The target is Cu-Zn superoxide dismutase from Paramecium bursaria Chlorella virus 1.

Target sequence: MTKNTSSLNVTKPVSAIAVLEGPVKGTVRFVEESSKVKISVDISGLKPNRKHGFHVHEAGDLTDGCTSACAHFNPFGTAHGGPDSKIRHVGDLGNILADKNGKAKYSFYDSMIKLRGKCNIIGRAIVVHADTDDLGLGGNAESLKTGNAGKRIGCAVIGYAKENFC

Starting minibinder: GPPDVPEAEKRKLYLWLLMKMSRRMRRRLRRAARRGDRKEVEELFYRAMRRVLRRAGLSDEEVRGYAAAVSEVYIEEVRQ

Structure prediction before any mutation:
């Protein structure tokens, strides 16, 4: 039996999990894969056939619902963008697409978020928005901050997943 | 040369940079743009974005490329 049951094994890929509870519910899983993070969404209760803004917010504080998650995670002080923009917030993961049943179940990658170091998202919050993120291209001040993505309809703290330990 | 940046992204960038600049710097920028002084406009945009973008992992060459690309669009808009 190893003595590492209570400590993170830094040689294994780190995994993180966020569990959304409420009308918008499900999971968002994050796994280190080479130089990127694989993001797997399995979410229901979304408005069907719509894109929904999908961001890491800086605070894992849900004491005031999703509002206490504060702004997008932006450690470098850049403008809002899409995941493919060179100039974006670290937390700018773009949109997730709900199918005809209000579900989003698929995976994609991001190269800017990390699960360790400066851009570590663990302990922060994932937030799903009512409206489409315009990726910073809307031409107004709000676009440069939030992408005009609207109300926060679901959120969860991002924590270490059990696979790191068990 | 400047990076191949979509037109909408260039507009996003200069609006963001204008929001960061002091009133004095914005006035200097507008005067340079009205004269068509591309080198001064580029230097002002470069100075405004350098520290932020270098910390975000962009090379100095990349930052200068963005400054050049944004300057061309900004000068055109100011002089029209």
């Amino acid at each position: 039996m190893t003595k590492n049951t209570s400590s993170l094994n830094v040689t294994k890929p780190v995994s993180a999990i966020a569990v959304l509870e409420g009308p918008v519910k499900g999971t968002v899983r994050f796994v280190e894969e080479s130089s990127k993070v694989k993001i797997s969404v399995d979410i229901s209760g979304l408005k069907p056939n719509r894109k929904h803004g999908f961001h890491v917010h800086e605070a894992g504080d849900l004491t005031d619902g999703c509002t206490s998650a504060c702004a997008h995670f932006n450690p470098f002080g850049t403008a809002h963008g899409g995941p493919d923009s060179k100039i974006r917030h670290v937390g700018d993961l773009g949109n997730i697409l709900a199918d005809k049943n209000g579900k989003a179940k698929y995976s994609f990658y991001d190269s800017m978020i990390k699960l360790r170091g400066k851009c570590n998202i663990i302990g922060r919050a994932i937030v799903v928005h009512a409206d489409t993120d315009d990726l910073g291209l809307g031409g107004n001040a709000e676009s440069l901050k939030t992408g005009n993505a609207g109300k926060r309809i679901g959120c969860a703290v991002i924590g270490y997943a059990k696979e790191n330990f068990c | 040369g400047p990076p191949d940046v979509p037109e909408a992204e260039k507009r996003k960038l200069y609006l963001w940079l204008l929001m960061k600049m002091s009133r004095r710097m914005r006035r200097r920028l507008r005067r340079a743009a009205r004269r068509g002084d591309r080198k001064e406009v580029e230097e002002l945009f470069y100075r405004a974005m350098r520290r932020v973008l270098r910390r975000a992992g962009l090379s100095d060459e990349e930052v200068r490329g963005y400054a050049a690309a944004v300057s061309e669009v900004y000068i055109e808009e100011v002089r029209q």

Nothing here is measured in a lab: all structures and effects on binding are computed predictions.

## Candidate 1: positions 12 and 55

What happens when the binder changes K to L at position 12 and R to M at position 55? K12 hydrogen-bonds to the backbone of target H80 and I87 and rests against G136, L137 and L144. Binder R55 grazes target F76.

Predicted binding is sharply reduced. The binder cannot be placed reliably on the target, possibly because leucine's side chain cannot make those hydrogen bonds.

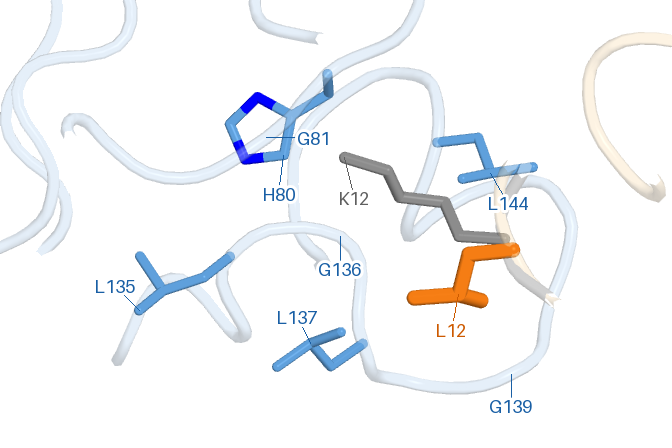
K to L at position 12 (old side chain gray, new orange), with target residues in blue, including H80, L137 and L144. Each close-up shows one of several predicted models, with close polar atoms joined by dashes; the text counts only contacts that most of the models share.

## Candidate 2: positions 12 and 55

What about K to R at that backbone-bonding position 12, with R to E at the peripheral position 55?

Predicted affinity increases greatly, making this the current lead. R12 keeps the backbone bonds, adds a hydrogen bond to target S85 and touches G136 and L137. Binder E55 only grazes target F76, and binder Y66 leaves target K86. Arginine's broad hydrogen-bonding tip may suit this loop, though neither replacement is tested alone.

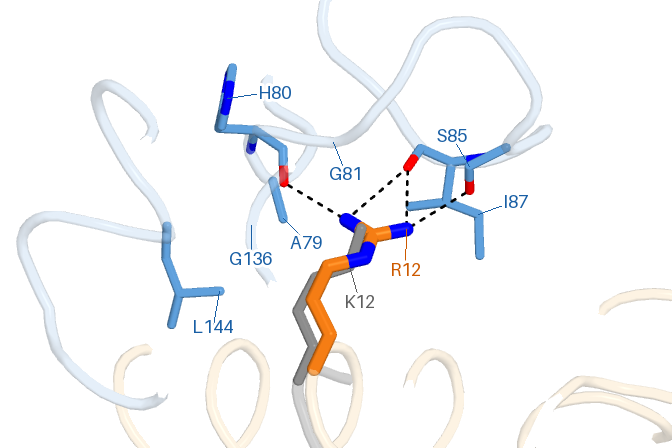
K to R at position 12, with target H80, S85 and I87.

## Candidate 3: positions 12 and 62

How does the binder respond to R to E at position 12 and E to Q at position 62? R12 bonds to the target backbone, and E62 forms a salt bridge with target K86.

It is predicted to bind far more weakly, with no dependable docking. Glutamate cannot donate hydrogen bonds to backbone oxygens, and removing the charge at 62 may add to the cost.

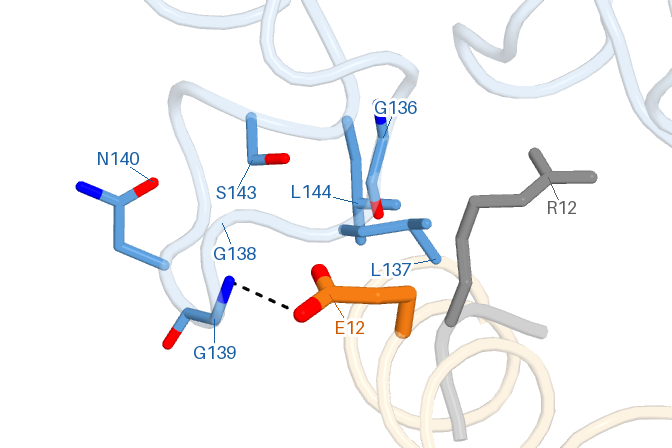
R to E at position 12, with target G136, L137 and L144.

## Candidate 4: positions 12 and 15

What follows from R to M at position 12 and L to N at position 15? Beside R12 and its hydrogen bonds, L15 lies against target G139.

The predicted effect is strongly negative, and no convincing complex emerges. Methionine is long but lacks a polar tip, suggesting that reach is insufficient, although losing leucine could also matter.

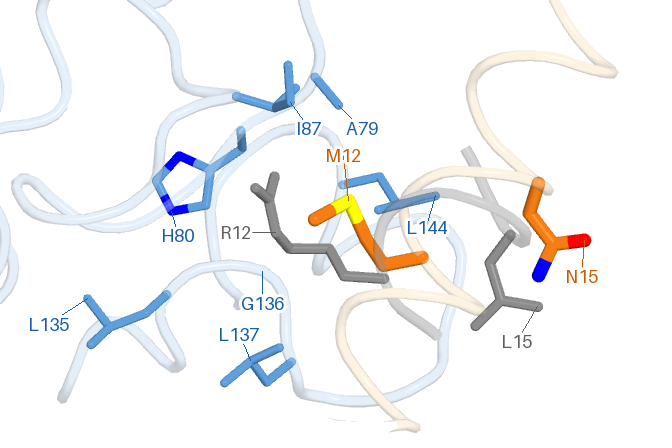
R to M at position 12 and L to N at position 15, with target H80, I87 and L137.

## Candidate 5: positions 25 and 58

Do M to N at position 25 and L to F at position 58 make a difference? Neither original residue consistently touches the target.

Predicted binding is slightly improved, and both replacements join the current lead. N25 stays clear, while F58 reaches from a binder loop to target K86 and I87. The ring's added surface may narrowly outweigh the loss of polar links from binder E9 and R12 to target S85, and from binder E62 to target K86.

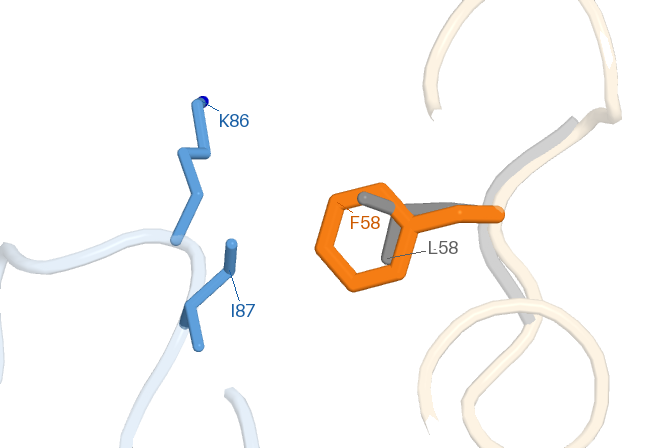
L to F at position 58, with target K86 and I87.

## Candidate 6: positions 8 and 58

What comes of A to I at position 8 and F to Y at position 58? A8 skims target L137, and F58 covers target K86 and I87.

Predicted affinity decreases steeply. I8 settles against target L137, while Y58 trades its packing for a hydrogen bond to the target K86 backbone. Among other shifts, binder R12 loses target L137 and binder Y66 loses target I87. Either isoleucine's bulk or tyrosine's hydroxyl could be disturbing the fit.

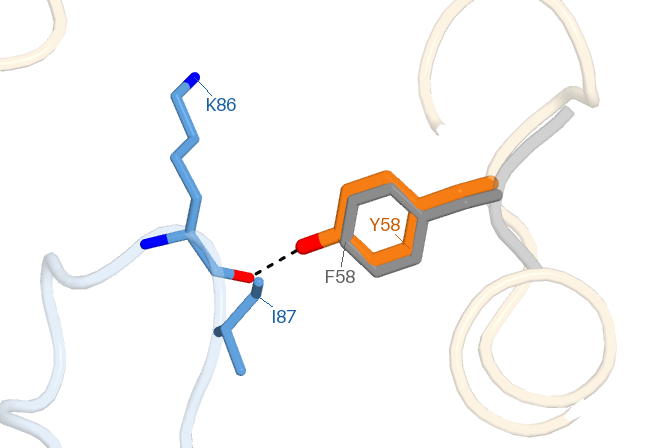
F to Y at position 58, with target K86 and I87.

## Candidate 7: positions 19 and 52

How do M to Y at position 19 and V to D at position 52 fare? M19 contacts target A141 and L144, and V52 meets target T78.

Predicted binding is essentially unchanged, so the current lead stays. Y19 keeps methionine's partners, D52 shifts to target F76, and binder E55 gains a salt bridge to target K118. Both sites appear adaptable, unless opposing effects cancel.

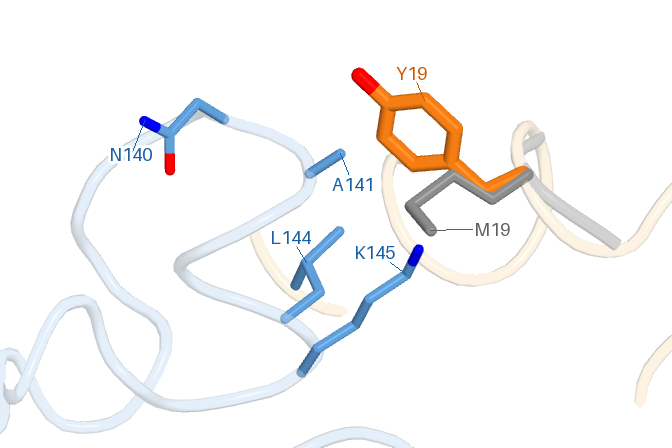
M to Y at position 19, with target A141 and L144.

## Candidate 8: positions 16 and 19

What if W to L at position 16 accompanies M to R at position 19? W16 spans target T78, A79 and L144, sharing the last with binder M19.

The pair is predicted to impair binding severely, leaving the binder's placement uncertain. Leucine may be too small to bridge that surface, and arginine brings charge to a nonpolar patch.

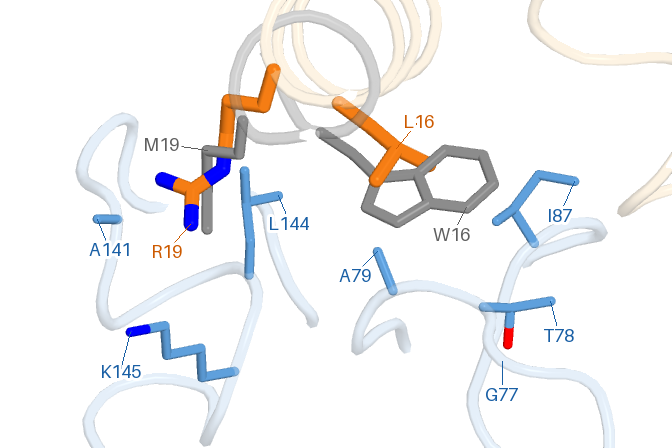
W to L at position 16 and M to R at position 19, with target T78, A79, A141 and L144.

## Candidate 9: positions 58 and 66

What is the effect of F to V at position 58 and Y to M at position 66? Both rings lean on target I87, and F58 also meets target K86.

This candidate is predicted to bind much more weakly. M66 touches both target residues, but V58 makes no lasting contact, and binder M19 and V52 lose their partners. Valine may be too short to reach from the loop.

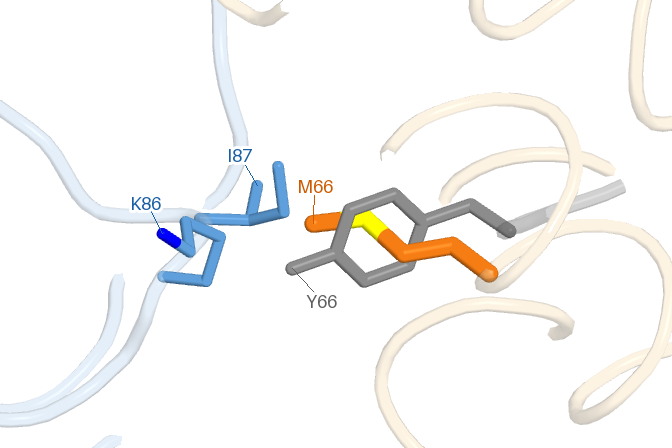
Y to M at position 66, with target K86 and I87.

## Candidate 10: positions 15 and 66

How about L to D at position 15 and Y to Q at position 66? The outgoing residues sit against target G139 and I87, respectively.

Predicted binding is greatly reduced. D15 merely brushes target L144, and Q66 scarcely reaches target I87. Binder W16 and F58, respectively, lose those same partners. Polar side chains probably suit these hydrophobic surfaces poorly.

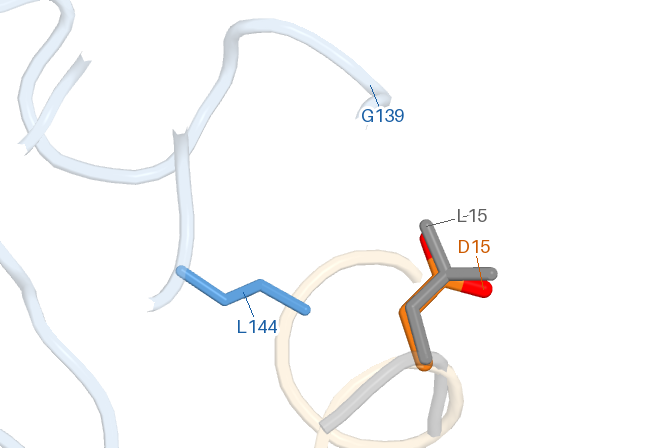
L to D at position 15, with target G139 and L144.

## Candidate 11: positions 12 and 16

What do R to K at position 12 and W to L at position 16 do together? R12 bonds to the backbone of target H80 and I87, while W16 covers target T78, A79 and L144.

Predicted affinity decreases sharply, and no reliable bound arrangement appears. Lysine makes those bonds in the starting binder, so suspicion falls mainly on losing tryptophan.

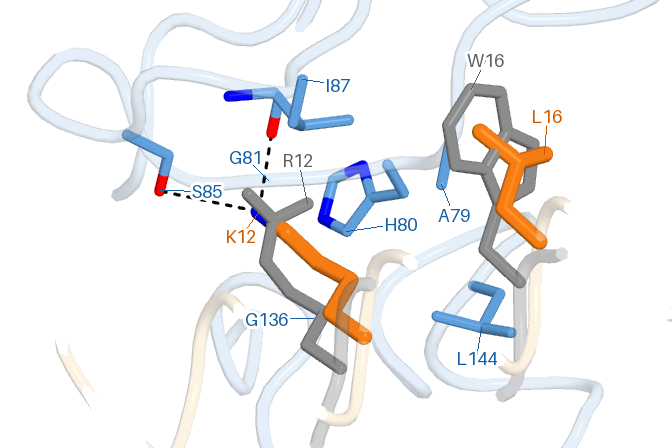
R to K at position 12 and W to L at position 16, with target A79, H80, I87 and L144.

## Candidate 12: positions 19 and 71

Does anything shift with M to L at position 19 and S to A at position 71? M19 touches target A141 and L144, whereas S71 has no regular partner there.

The predicted effect is about neutral, and neither replacement is kept. A71 remains out of contact. L19 retains target A141, and binder L15 picks up target N140 and L144, perhaps compensating for the shorter side chain.

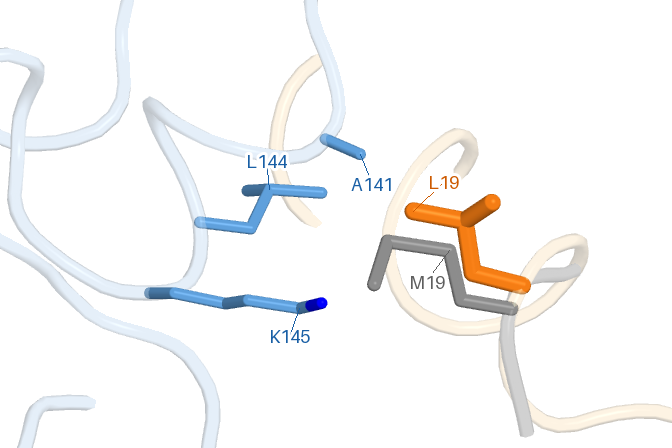
M to L at position 19, with target A141, L144 and K145.

## Candidate 13: positions 10 and 16

Where do K to E at position 10 and W to Y at position 16 take the design? K10 has no persistent target contact, while W16 lies across target T78, A79 and L144.

Predicted binding is heavily reduced, with no trustworthy placement. Tyrosine's smaller ring seems an inadequate substitute, though the charge reversal could contribute.

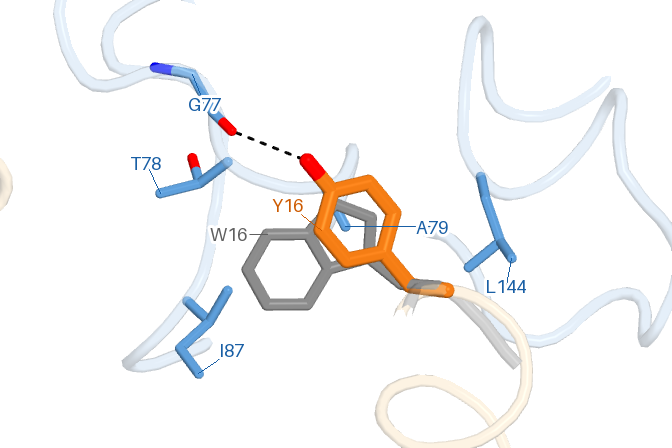
W to Y at position 16, with target T78, A79 and L144.

## Candidate 14: positions 73 and 76

What of V to G at position 73 and E to K at position 76? Both sit in the binder's fourth helix, without sustained target contact.

This candidate is predicted to bind more tightly and becomes the current lead. Neither new residue engages the target, so the contacts do not explain the gain.

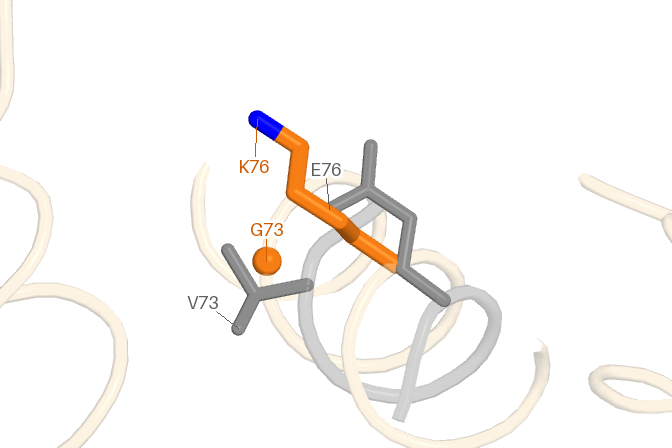
V to G at position 73 and E to K at position 76, with no target residue close enough to draw.

## Candidate 15: positions 15 and 52

What results from L to Y at position 15 and V to Y at position 52? L15 rests on target G139, and V52 on target T78.

Predicted affinity stays about the same, and the current lead is retained. Y15 lightly touches target G139 and L144, while Y52 moves to target G77. The rings seem to relocate contact without adding much.

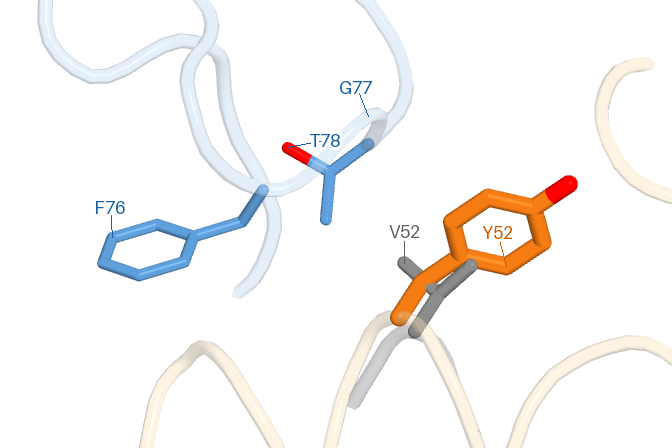
V to Y at position 52, with target F76, G77 and T78.

## What this target wants

Candidate 14 is the best overall, with predicted binding greatly improved over the start. It carries R12, N25, E55, F58, G73 and K76.

Final sequence: GPPDVPEAEKRRLYLWLLMKMSRRNRRRLRRAARRGDRKEVEELFYRAMRRVLREAGFSDEEVRGYAAAVSEGYIKEVRQ

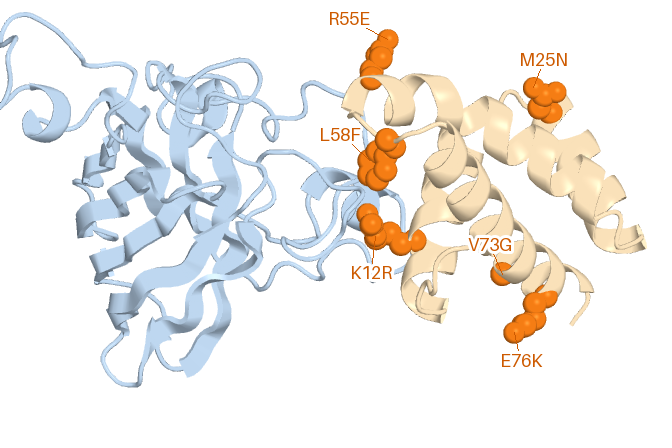
The final complex, with the target pale blue, the binder pale orange and side chains that differ from the start as orange spheres.

The predictions favor a long, positively charged hydrogen-bond donor at binder position 12, probably best arginine, facing the backbone of target H80 and I87. They also favor tryptophan at 16 across target T78, A79 and L144, and phenylalanine at 58 with tyrosine at 66 around target I87. Binder L13, L53 and A56 add nonpolar contacts but are never varied.

Other binder positions look more permissive: leucine or tyrosine at 15, methionine, leucine or tyrosine at 19, and valine, aspartate or tyrosine at 52.

Because replacements come in pairs, individual blame is an inference. Still, the predictions argue against nonpolar or acidic residues at 12, smaller side chains at 16, and valine or tyrosine at 58. More tentatively, they disfavor small polar residues at 15, arginine at 19 and giving up the ring at 66.